Minibinder variants against Methanococcus voltae NusA

The target was the probable transcription termination protein NusA from Methanococcus voltae.

Target sequence: MRIKLNTEDIMRISLFEKMTGADVIDSVADEEKITFVIKEGDIGAAIGKGGENVRNATEKFGRKIDLIEYSDDVKQFIRNIFAPVELEDVWTKKFGDDLVVYLRIHPKLRRAIIGDKGKKIDSAVDLVSRLSGVKNIKVIAGLRKDNKKVAKKEEAPVKAEEVKPEVKPEAEAVKAPEATETQNAE

Starting binder sequence: MSTEEIKQEIIQEIEELSEKYQQSKLFRKFFKKFRKMLRNPEKYSLKEWEKAKKEAKELRKELKKEDKQ

Predicted structure:
């Protein structure tokens, strides 16, 4: 879903730029947090020496400030959005005019990407769709093949939402857990 | 028309255009110019605000032309 800028977003961007000197490309906010997407290379100015600009912005806006560095490379932008959570892999596929991002994450970290009731992943989709041609983000819980030895023992108790690893990893993924009997029984 | 009223009209143009054209370099360039005006609105005369309003409407026309290609 594309979320257009509203008056509050525009004013927050302008004020944050005045406070920090950083160029701000976009902003998304909810009741608890304001996110600013910062021009590549400007993240240091947005943070300030010792984090002073972020602290000042937190006091000024009365909400937590989250900063994301923009990248013209969609894969890198995705990694920046979910930092500091490390993604095992990020790739894209095109379906007609729709660009879909796939990311692979260690199963134990999946909740950190999805967020409470899907709020974090939904916010990420909103940001990426506004700034690029991405329509959705698909999360695959699993490890890359070269890390497969450690993760093999842990596959068996995969949650249902994480059992769609087949979109990218035809050549790279762990063996498809789609035949996992315990998940299918329940 | 007051400076504040013009400001609000330009904000509405940006809000509407941002839904579809936020990726556009033309949109981003104008939005950055407008944000500079918002940071120090007292530095700009009524004539400058009127000019910015015209630019926002021209931006809409230019973006719609690109969209139809």

All structures and binding effects described here were predicted by computation, not measured in a laboratory.

1. R39H replaced Arg39 in the binder's second helix, which lay against target Ser14, Glu17 and Lys18 and formed a salt bridge with Glu17. Predicted binding was improved, and the variant became the current lead. His39 touched the same residues, with a hydrogen bond to Glu17 in place of the salt bridge. A compact polar side chain apparently served here without a full positive charge.

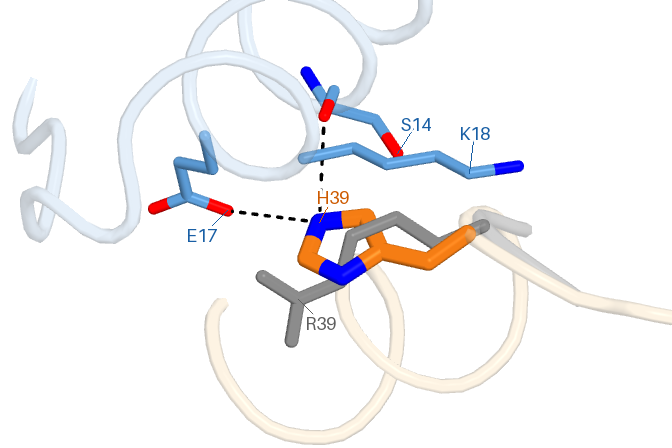
R39H with target Ser14, Glu17 and Lys18, showing the old side chain in gray, the new one in orange and target residues in blue. Throughout, dashed lines are the polar contacts of just the one model drawn; some don't hold up in repeat predictions, and the text doesn't count them.

2. I14M, Q22D and F31L came together. Binder Ile14 touched target Ile10, and Phe31 rested on target Leu5, Ile10 and Ile13. Gln22, in the loop between the binder's helices, hydrogen-bonded to target Asp26 and Arg130. Predicted affinity was much lower, and the current lead stayed. The variant could not be placed reliably on the target. Asp22 may have repelled target Asp26, though either hydrophobic substitution could also have spoiled the fit.

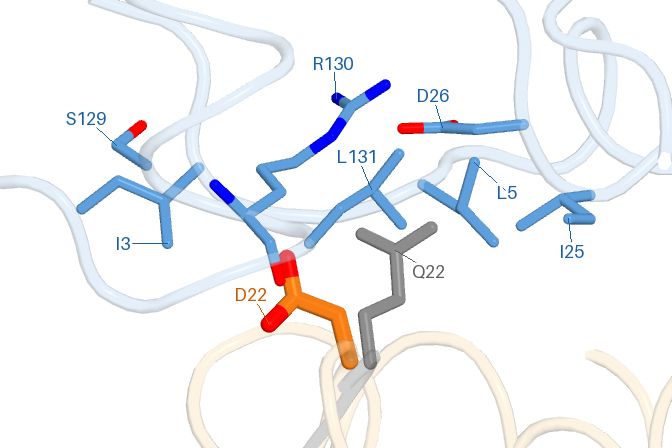
Q22D, overlaid on the earlier pose, with target Leu5, Asp26 and Arg130.

3. E9K, S18A and Q22H changed binder Glu9, which had no stable target contact, Ser18, which hydrogen-bonded to the backbone of target Leu5, and Gln22, which touched target Leu5, Asp26 and Arg130. The set was predicted to weaken binding greatly and was dropped. Its binding position was uncertain. Alanine lacks serine's hydroxyl, so a lost backbone bond was one plausible cause among the three changes.

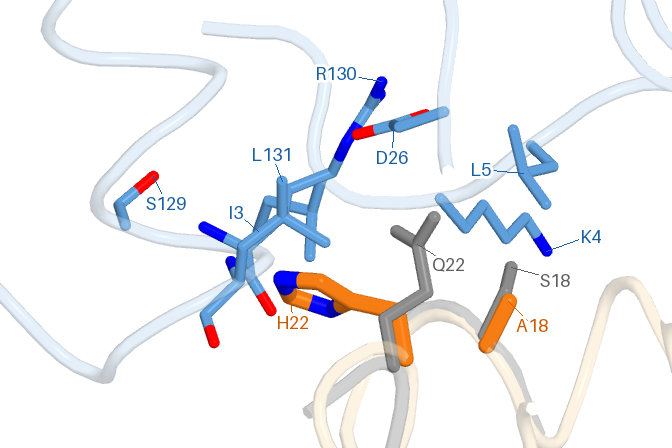
Q22H and S18A, overlaid on the earlier pose, with target Leu5, Asp26 and Arg130.

4. I11Y, E15Q and R28D spanned both binder helices. Ile11 touched target Thr7, Glu15 hydrogen-bonded to that threonine's side chain and backbone, and Arg28 hydrogen-bonded to target Tyr70. The predicted effect was strongly negative, and none was kept. No dependable complex emerged. Tyrosine's bulk, the loss of glutamate's charge and the charge reversal at position 28 were all possible causes.

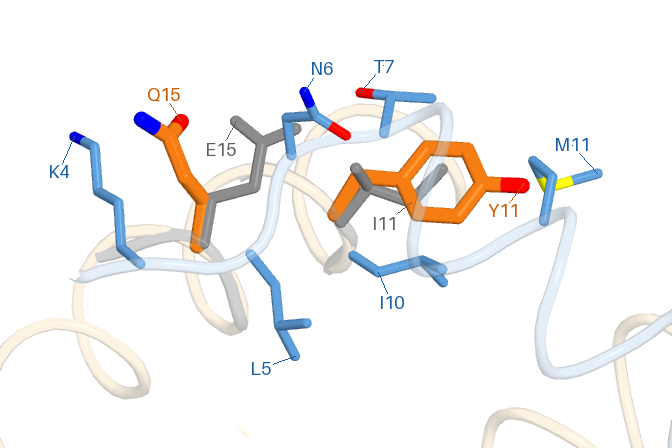
E15Q and I11Y, overlaid on the earlier pose, with target Asn6, Thr7 and Ile10.

5. I11M, Q23R and R35I were combined. Binder Ile11 touched target Thr7, and the loop residue Gln23 touched target Leu131 and Ser132. Arg35 lay on target Ile13, with a salt bridge to Glu17 and a hydrogen bond to the Val24 backbone. Predicted affinity was higher, and all three entered the current lead.

Met11 also reached target Ile10, while Arg23 covered target Arg130 through Gly133 and hydrogen-bonded to the Ser132 backbone. Ile35 sat against target Ile13, Ser14 and Glu17. Binder Lys32 left target Asp23 and took over the bonds to Glu17 and Val24, and binder Phe31 lost contact with target Ile10. Wider packing with the polar bonds preserved may explain the gain, but no single substitution could be credited.

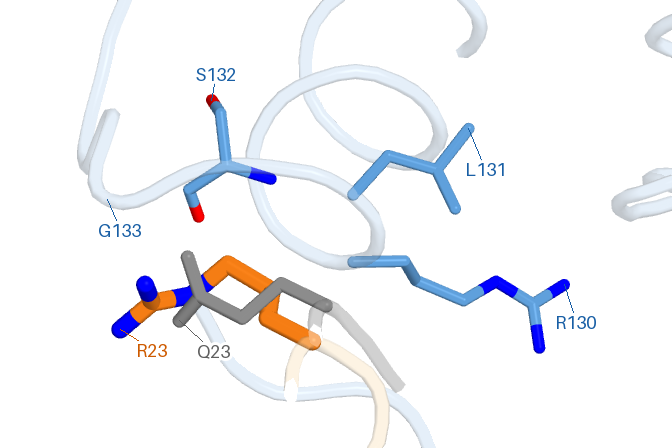
Q23R with target Arg130, Leu131, Ser132 and Gly133.

6. M11D, K32H and L38Y replaced binder Met11, which lay on target Thr7 and Ile10, Lys32, which bonded to target Glu17 and Val24, and Leu38, which touched target Ser14. The variant was far inferior by the computed score and was set aside. Its contacts could not be modelled with confidence. Aspartate put a charge beside a hydrophobic residue, histidine probably lacked the reach and charge for the salt bridge, and tyrosine added bulk. Any of these could have mattered.

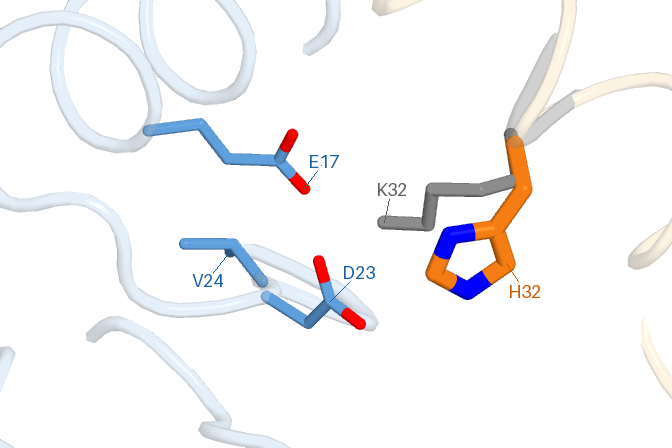
K32H, overlaid on the earlier pose, with target Glu17, Asp23 and Val24.

7. R23K altered only binder Arg23, which spanned target Arg130 through Gly133 and hydrogen-bonded to the Ser132 backbone. Predicted binding was reduced, so arginine stayed. Lys23 touched only target Leu131 and Ser132 and made no such bond. Since both side chains are positive, arginine's advantage probably came from its longer reach and broad guanidinium group.

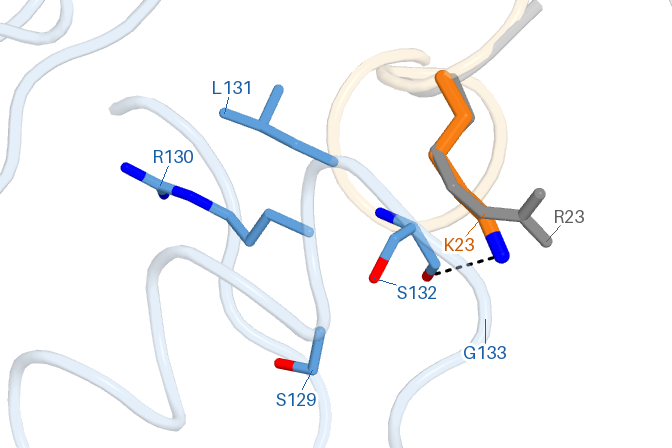
R23K with target Arg130, Leu131, Ser132 and Gly133.

8. Q22M and K32R were paired. Binder Gln22 touched target Leu5 and Arg130 and hydrogen-bonded to Asp26. Lys32 had a salt bridge with target Glu17 and a hydrogen bond to the Val24 backbone. The pair was predicted to strengthen binding greatly and gave the new current lead.

Met22 gave up the hydrogen bond but nestled among target Leu5, Asp26, Arg130 and Leu131. Arg32 kept both of lysine's bonds and added a salt bridge to target Asp23, while binder Phe31 lost contact with target Ile13. Methionine likely suited the two leucines, and arginine could engage two carboxylates at once, although their contributions were not separated.

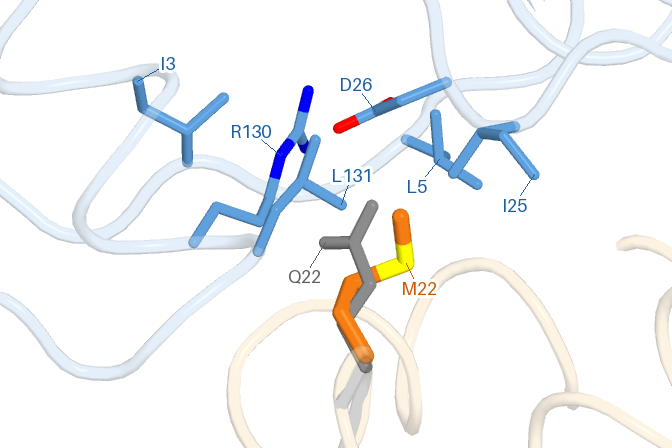
Q22M with target Leu5, Asp26, Arg130 and Leu131.

9. S18G and F31Y changed two binder residues touching target Leu5, with Ser18 also hydrogen-bonding to its backbone. Predicted affinity was much lower, and the current lead stood. The variant had no well-defined docking position. Glycine removed the hydrogen-bonding side chain and may have loosened the first helix, while tyrosine brought a hydroxyl toward a hydrophobic surface.

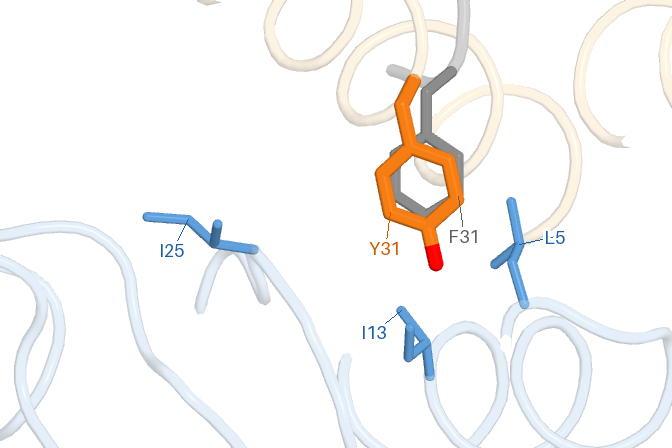
F31Y with target Leu5, Ile13 and Ile25.

10. H39Q replaced binder His39, which touched target Ser14, hydrogen-bonded to Glu17 and had a backbone hydrogen bond to Lys18. Predicted binding was essentially unchanged, and histidine was retained. Gln39 kept both bonds and added one to the target Ser14 backbone, while binder Lys36 gained a salt bridge with target Glu17. These additions brought no clear benefit, suggesting that either medium-sized hydrogen-bond donor could do the job.

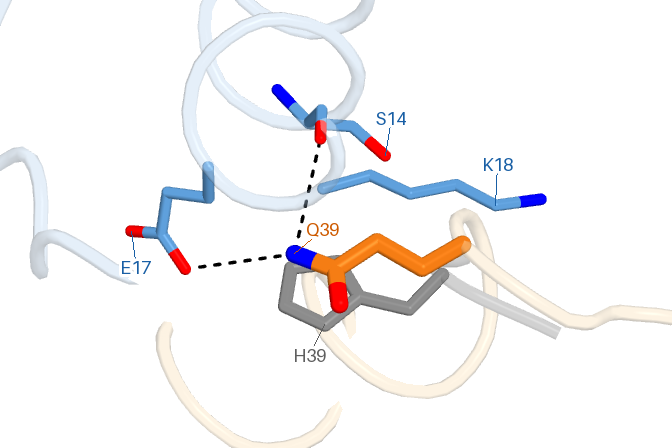
H39Q with target Ser14, Glu17 and Lys18.

11. I35N changed binder Ile35, which rested against target Ile13 and Ser14. The predicted effect was strongly negative, and isoleucine stayed. No reliable arrangement of the two proteins was found. Asparagine is close to isoleucine in size but polar, so it probably covered target Ile13 poorly. Even the original arginine had offered a long hydrocarbon stem there.

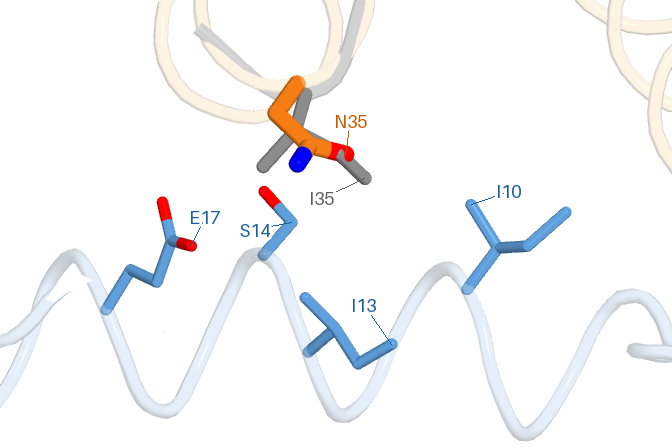
I35N, overlaid on the earlier pose, with target Ile13 and Ser14.

12. E15M and L38Q came together. Binder Glu15 lay along target Leu5, Asn6 and Thr7, hydrogen-bonding to the side chain and backbone of Thr7, and Leu38 touched target Ser14. This variant was far inferior by the computed score and was not kept. Met15 touched the same three residues without the hydrogen bonds, and Gln38 only grazed target Ile10, Met11 and Ser14. Losing the bonds to Thr7, the leucine's packing or both probably accounted for the drop.

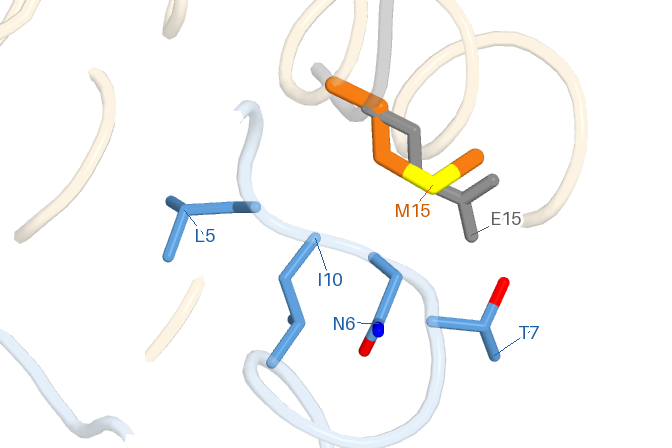
E15M with target Leu5, Asn6 and Thr7.

13. S18I and H39A replaced binder Ser18, bonded to the target Leu5 backbone, and His39, bonded to target Glu17 and Lys18. Predicted binding was sharply reduced, leaving the current lead in place. The modelled placement was unreliable. Neither new side chain could form hydrogen bonds, and isoleucine may have crowded the target backbone. All three variants that replaced Ser18 fared badly, though each carried other substitutions.

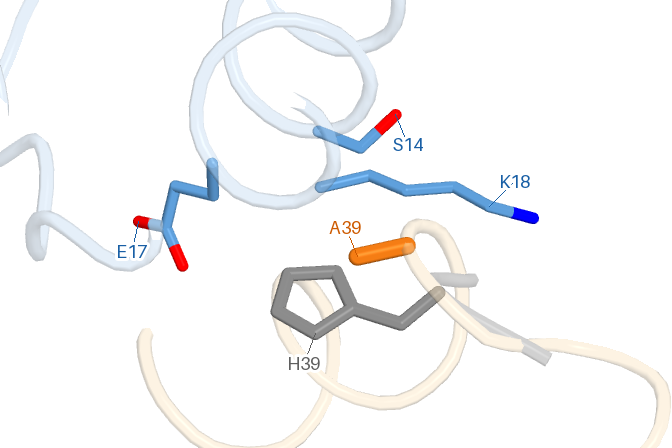
H39A with target Ser14, Glu17 and Lys18.

14. E16Y, R32L and N40Q involved one central and two peripheral binder residues. Arg32 bonded to target Glu17, Asp23 and Val24, whereas Glu16 and Asn40 only brushed target Lys4 and Lys18, respectively. The set was predicted to weaken binding greatly and was discarded. It yielded no trustworthy binding geometry. Leucine could make none of arginine's polar bonds, which made R32L the likeliest cause, although it was not tested alone.

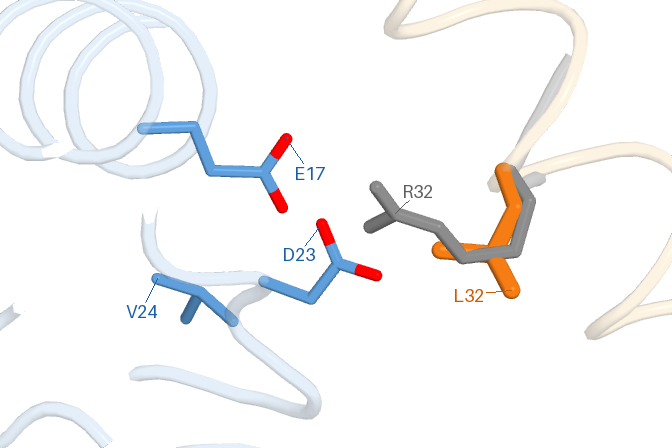
R32L, overlaid on the earlier pose, with target Glu17, Asp23 and Val24.

15. I35F put an aromatic ring in place of binder Ile35, which sat on target Ile13 and Ser14. Predicted affinity was much lower, and the current lead was unchanged. The variant's position on the target was left unresolved. Hydrophobicity alone was apparently not enough: a broad, rigid ring may not have fitted where isoleucine or a flexible arginine could.

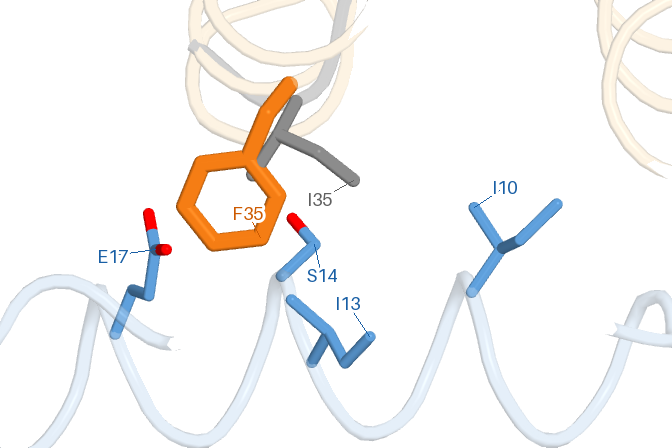
I35F, overlaid on the earlier pose, with target Ile10, Ile13 and Ser14.

The best design overall was variant 8, carrying I11M, Q22M, Q23R, K32R, R35I and R39H. Its interface was modelled with confidence, and its predicted binding was much improved over the start.

Final binder sequence: MSTEEIKQEIMQEIEELSEKYMRSKLFRKFFRKFIKMLHNPEKYSLKEWEKAKKEAKELRKELKKEDKQ

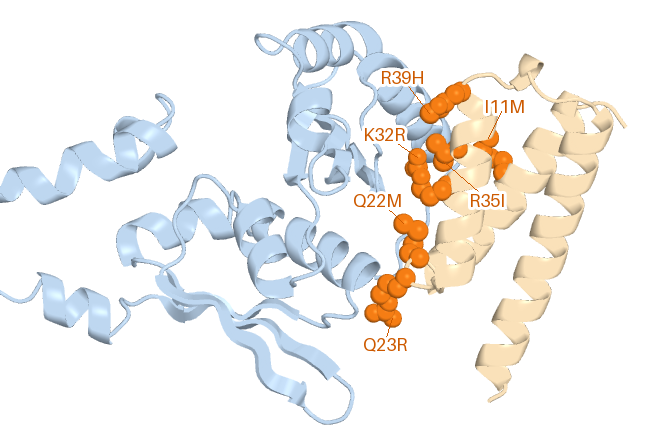
The final complex, with the target in pale blue, the binder in pale orange and side chains that differ from the start as orange spheres.

Against this target, the predictions favored hydrophobic packing flanked by specific polar bonds. In the binder's first helix, that meant Met11 and Ile14 against target Ile10, with Glu15 and a small Ser18 hydrogen-bonding to target Thr7 and the Leu5 backbone. In the loop, they favored a flexible, nonpolar Met22 against target Leu5 and Leu131, and Arg23 along target Arg130 to Ser132. In the second helix, they favored Phe31 on target Leu5, Arg32 bridging target Glu17 and Asp23, a compact aliphatic Ile35 on target Ile13, Leu38 on target Ser14, and histidine or glutamine at position 39 to bond with target Glu17.

The clearest things to avoid, each tested alone, were asparagine or phenylalanine at binder position 35 and lysine in place of Arg23. The predictions also disfavored removing the hydrogen-bonding groups at positions 15 and 18, losing the positive charge at 32, and placing aspartate at 11 or 22, although that evidence came only from combined substitutions.